# Designing an antibody Fv against a DUF3224 domain-containing protein

The starting design is an antibody Fv with no well-defined position on its target, a DUF3224 domain-containing protein from the Terrabacteria group. All structures and binding outcomes here are computed predictions, with nothing measured.

Target: MTTTHATGTVASTSWEEAEYSEAEGHAKLTQAHVTNRYQGEIEGDGTLEYLMAYENDEHATFIGMERITGRLGGRSGSFVLQHHGTYHDGIVTGAWSVVSGSGRGELLQLSGAGGYRWEGRADGTMPFTLDYSLDEPA

Starting design: VH: EVQLVQSGAEVKKPGESLRISCKGSGYIFTDYVISWVRQMPGKGLEWMGRIYIGNSKINYSPSFQGHVTLSADKSISTAYLQWSSLKASDTAIYYCARGAVMGPGVLESWGQGTLVTVSS VL: DIQMTQSPSSLSASVGDRVTITCRASQSIGKFLNWYQQKPGKAPKLLIYAATDLQSGVPSRFSGRLSGTDFTLTISSLQPEDFATYYCQQFRRTSWTFGQGTKVEIK

H: and L: mark the binder's heavy and light chains, numbered sequentially, and residues without a prefix belong to the target. Each trial mutates the parent, the best design so far.

## The heavy-chain loops and Tyr49 of the light chain

My guess is that H:V101I/H:G103T, the first trial, weakens binding. Both mutations add bulk to CDR-H3, but neither parent nor variant docks convincingly, so there are no contacts to explain the result. Both are dropped.

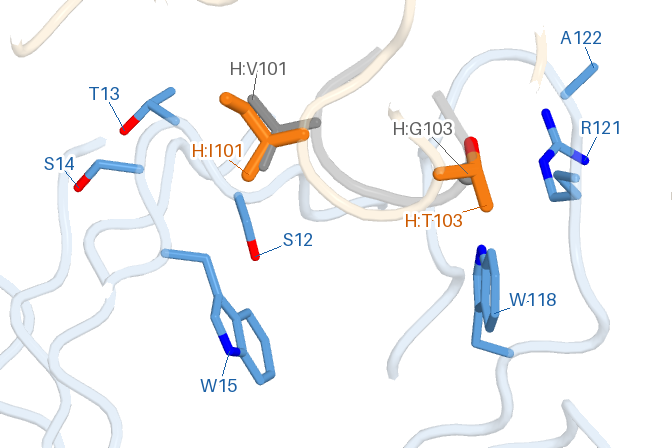
H:V101I/H:G103T near target Ser12 to Trp15 and Trp118, with old side chains gray, new ones orange and target residues blue. Each close-up shows one of several predicted models, with close polar atoms joined by dashes; the description keeps to bonds found in a majority of the models.

The predicted outcome of H:G54S/H:M102R is a more stable complex. A pose now emerges, with H:Arg102 in CDR-H3 hydrogen-bonding to Ser12 and packing against Ser12, Trp15 and Met126. Arginine's long stem and polar tip plausibly suit this mixed surface. H:Ser54 in CDR-H2 only grazes Thr13 and Ser14, though the trial cannot separate the two mutations. This becomes the parent.

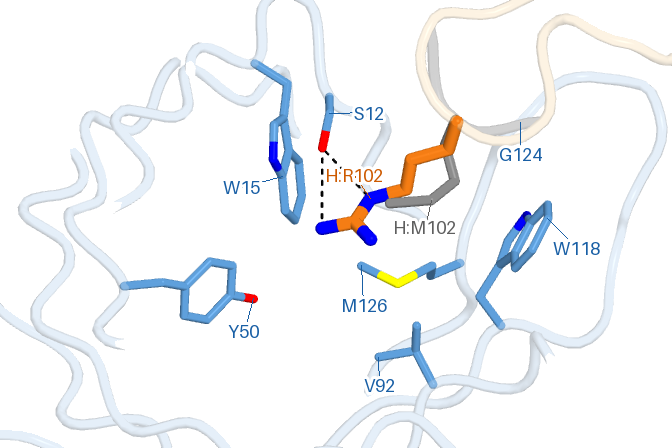
H:M102R among target Ser12, Trp15, Trp118 and Met126.

H:S54G/L:Y49G in the binder is likely on par with the parent. Framework residue L:Tyr49 lies against the Gly120 to Ala122 loop, while neither new glycine keeps a steady contact. Packing also disappears between H:Arg102 and Trp15, L:Phe32 and Asp89, and L:Arg92 and Glu58. The contacts don't explain why this costs so little. The parent stays.

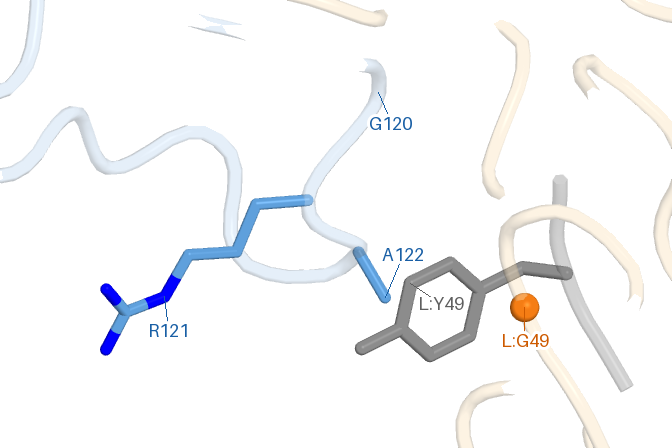
L:Y49G beside target Gly120, Arg121 and Ala122.

The likely effect of H:Y52Q/H:G99S/H:L107F is that binding gets stronger. H:Tyr52 in CDR-H2 has no lasting contact, whereas glutamine packs against Ser14 and Trp15 and hydrogen-bonds to the Trp15 backbone. A flexible amide seems a good match for this strand. H:Ser99 and H:Phe107, like the residues they replace, make no consistent target contact, but could help by shaping CDR-H3. All three carry forward.

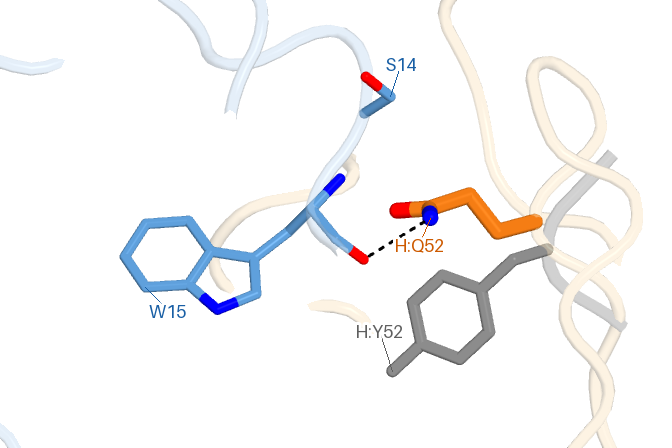
H:Y52Q next to target Ser14 and Trp15.

My guess is that H:G103W strengthens binding. Glycine merely brushes Trp118, while the indole packs against Trp118, Gly120 and Arg121, probably covering surface that was left bare. H:Ile28 also gains contact with Arg37. The predicted gain comes despite H:Arg102 leaving Trp15, L:Phe32 leaving Gly90 and L:Arg92 losing a hydrogen bond to Tyr87. This is the new parent.

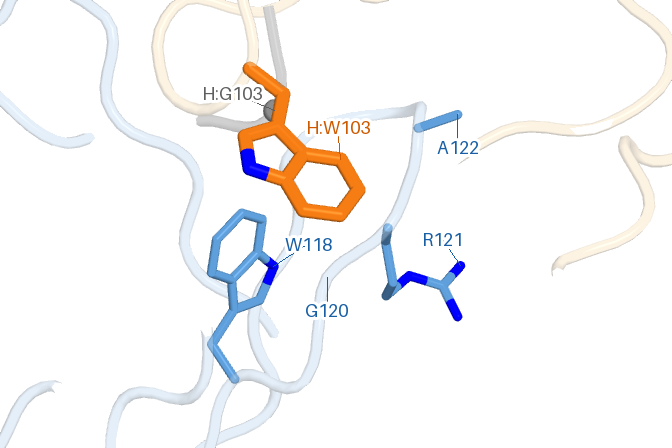
H:G103W against target Trp118, Gly120 and Arg121.

## The charged positions and their neighbors

The predicted outcome of H:D31H/H:E108D/L:R93Y is a much less stable complex. Histidine in CDR-H1 keeps H:Asp31's packing on Thr13 but loses its salt bridge to Arg37. In CDR-L3, tyrosine replaces L:Arg93's salt bridge to Asp57 with simple packing. H:Asp108 skims Ala122 and Asp123 just as glutamate does. H:Ile28 also leaves Arg37, and H:Arg102 leaves Met126. The two lost charge pairs are the likeliest cause, and the parent stays.

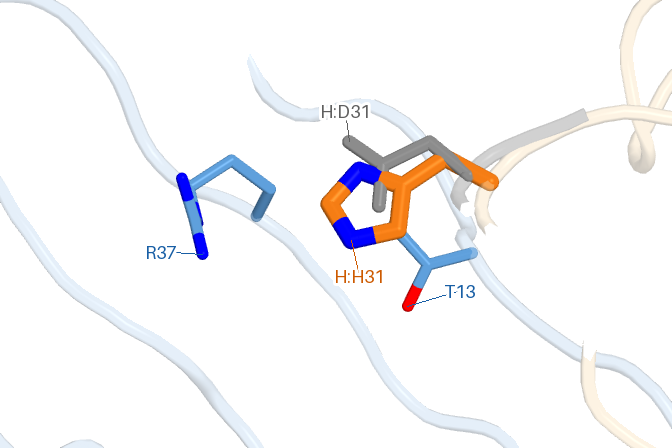
H:D31H beside target Thr13 and Arg37.

H:S54T/H:R102E/L:R92N in the binder is likely a far poorer binder than the parent. The variant has no reliable pose. In the parent, H:Ser54 hydrogen-bonds to the Thr13 backbone and L:Arg92 forms a salt bridge with Glu58, while H:Arg102 hydrogen-bonds to Ser12 and packs against Ser12, Trp118, Gly124 and Met126. Glutamate may be unwelcome in that partly greasy site near Asp123, but any of the three mutations could contribute. None is kept.

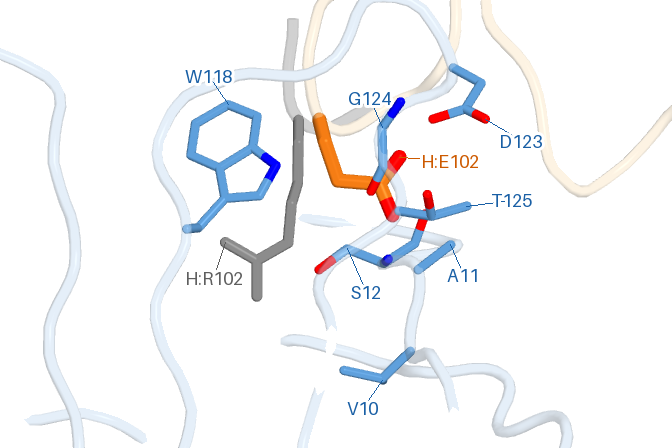
H:R102E, laid onto the parent's pose, near target Ser12, Trp118, Asp123 and Gly124.

The likely effect of H:D31W/H:W103I is that binding gets much weaker. H:Trp31 packs against Thr13 and Arg37 but cannot form the salt bridge, and H:Ile28 loses Arg37. H:Ile103 reaches Trp118 and Ala122 but gives up Gly120 and Arg121. The lost charge and the smaller packing surface may both matter, and both mutations are dropped.

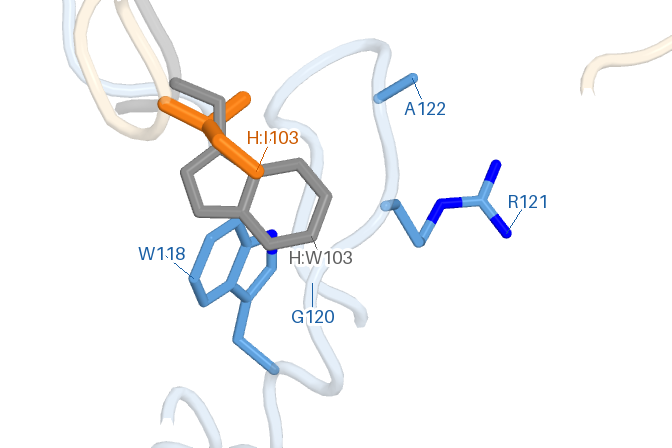
H:W103I near target Trp118 and the Gly120 to Ala122 loop.

My guess is that H:S54G/H:R102M leaves binding about unchanged. Both positions lose their hydrogen bonds, but methionine still packs against Ser12 and Trp118, and picks up Trp15 in place of Gly124 and Met126. H:Asp31 adds packing on Arg37 and H:Asn55 on Ser14, while H:Val106 leaves Ala122. These reversions undo the pair that first produced a pose, which suggests the rest of the interface now holds without it. The parent stays.

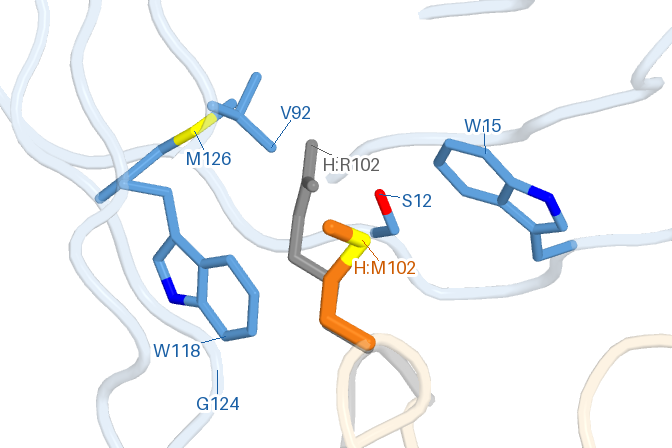
H:R102M among target Ser12, Trp15, Trp118 and Met126.

The predicted outcome of H:Q52Y/H:R102L/L:K31R is a sharply destabilized complex. Tyrosine forfeits H:Gln52's packing on Ser14 and its backbone bond to Trp15. In CDR-L1, arginine keeps L:Lys31's hydrogen bond to the Glu119 backbone and adds one to the Gly90 backbone. H:Leu102 loses the Ser12 hydrogen bond but touches the same residues as the tolerated methionine. I therefore suspect the loss of H:Gln52 most, though leucine's branching could also matter. Nothing carries forward.

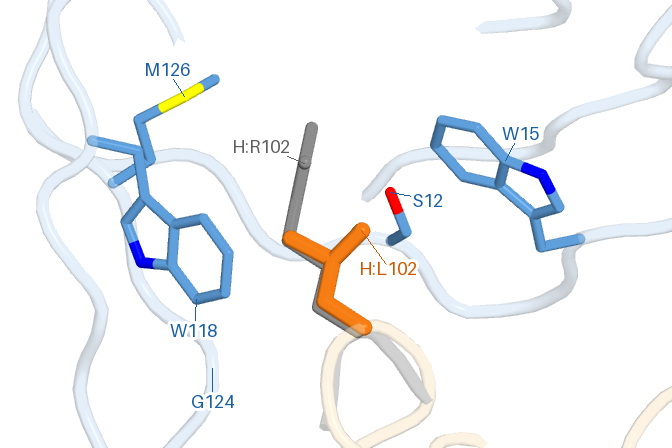
H:R102L near target Ser12, Trp15 and Trp118.

H:D31I/H:R102S in the binder is likely much poorer at binding than the parent. No dependable pose remains. Isoleucine cannot pair with the charge of Arg37, and serine is probably too short to span Ser12, Trp118 and Met126 as arginine does. Either could be responsible, and both are discarded.

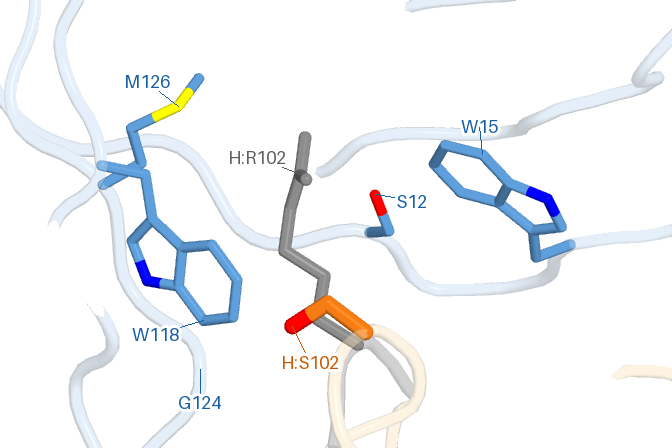
H:R102S near target Ser12, Trp118 and Met126.

The likely effect of H:D31L is that binding gets far weaker. This mutation alone is enough to lose the pose. Leucine is close to aspartate in shape but uncharged, so the Arg37 salt bridge looks like the important feature. That reading also fits the histidine, tryptophan and isoleucine variants. H:Asp31 stays.

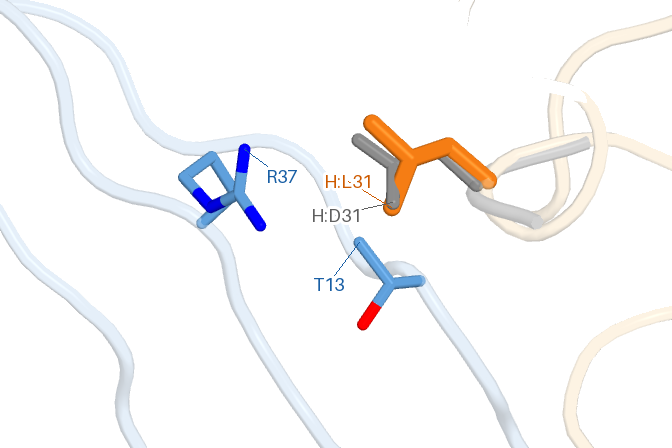
H:D31L beside target Thr13 and Arg37.

## Around target Ala122 and Glu58

My guess is that H:S54G/H:E108N strengthens binding. H:Glu108 in CDR-H3 only skims Ala122 and Asp123, whereas asparagine hydrogen-bonds to the Ala122 backbone and removes a negative charge near Asp123. H:Gly54 gives up serine's bond to the Thr13 backbone, while H:Asn55 gains packing on Ser14. Both earlier trials containing H:S54G came out level, so asparagine is the likelier contributor, though it is not tested alone. Both mutations enter the parent.

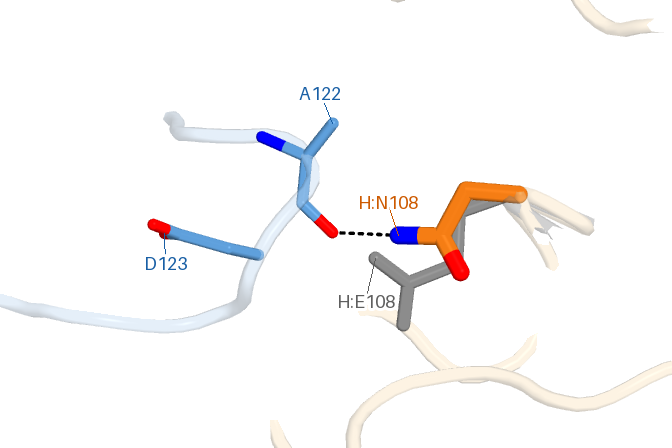
H:E108N next to target Ala122 and Asp123.

The predicted outcome of L:R92K is an essentially unchanged complex. Lysine keeps the salt bridge to Glu58, so either cation seems to serve. The parent stays.

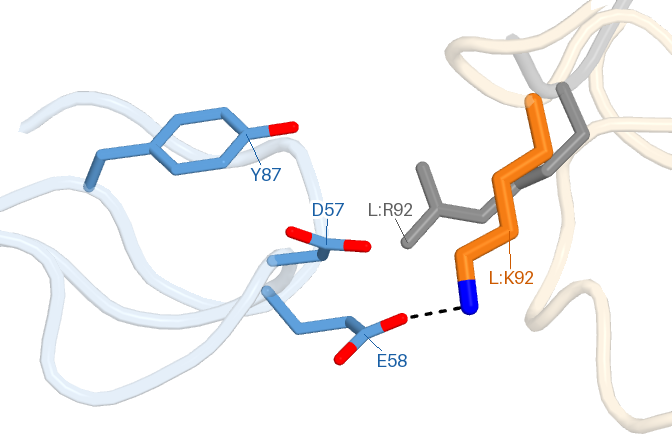
L:R92K near target Asp57, Glu58 and Tyr87.

L:R92H in the binder is likely on par with the parent. Histidine loses the salt bridge and hardly reaches Glu58, but neighboring L:Arg93 forms a bridge to Glu58, which may compensate. H:Gln52 also gains packing on Trp15. The parent is retained.

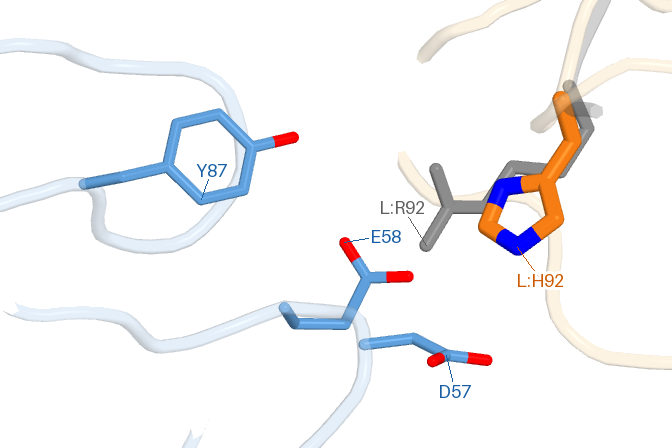
L:R92H near target Asp57, Glu58 and Tyr87.

## What this target wants

The best design overall comes from the H:S54G/H:E108N trial. It has a confidently modelled interface and is predicted to bind far better than the start, from which it differs by H:Y52Q/H:G99S/H:M102R/H:G103W/H:L107F/H:E108N.

Final design: VH: EVQLVQSGAEVKKPGESLRISCKGSGYIFTDYVISWVRQMPGKGLEWMGRIQIGNSKINYSPSFQGHVTLSADKSISTAYLQWSSLKASDTAIYYCARSAVRWPGVFNSWGQGTLVTVSS VL: DIQMTQSPSSLSASVGDRVTITCRASQSIGKFLNWYQQKPGKAPKLLIYAATDLQSGVPSRFSGRLSGTDFTLTISSLQPEDFATYYCQQFRRTSWTFGQGTKVEIK

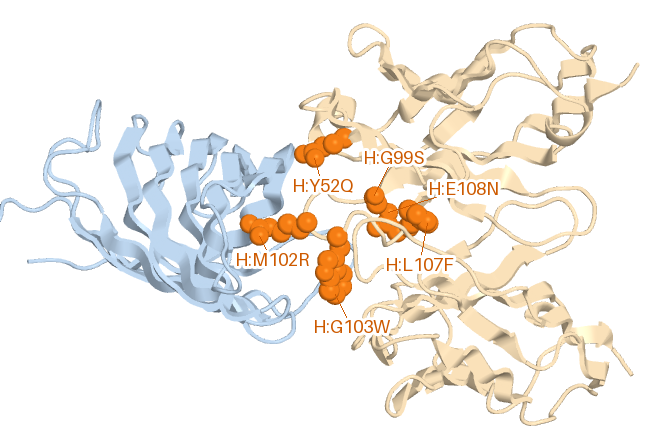
The whole final complex, with the target pale blue, the binder pale orange and side chains that differ from the start as orange spheres.

The predictions most clearly favor aspartate at H:31, paired with Arg37, and a large aromatic at H:103, covering Trp118, Gly120 and Arg121. Single mutations support both. Along the Ser12 to Trp15 strand, where H:Val101 and H:Asn55 pack, they favor glutamine at H:52 for its backbone hydrogen bond and a long, flexible side chain at H:102, either arginine or methionine. H:54 can be glycine or serine.

At the Glu119 to Asp123 loop, the favored design offers backbone hydrogen bonds from L:Lys31 and the neutral amide of H:Asn108. Positive charge in CDR-L3 suits Asp57 and Glu58, with L:92 tolerating lysine or histidine while L:Arg93 is present.

Above all, the predictions argue against losing the negative charge at H:31. With less certainty, since these come only in combinations, they also disfavor tyrosine at H:52 or L:93, isoleucine at H:103, and acidic, short or branched side chains at H:102.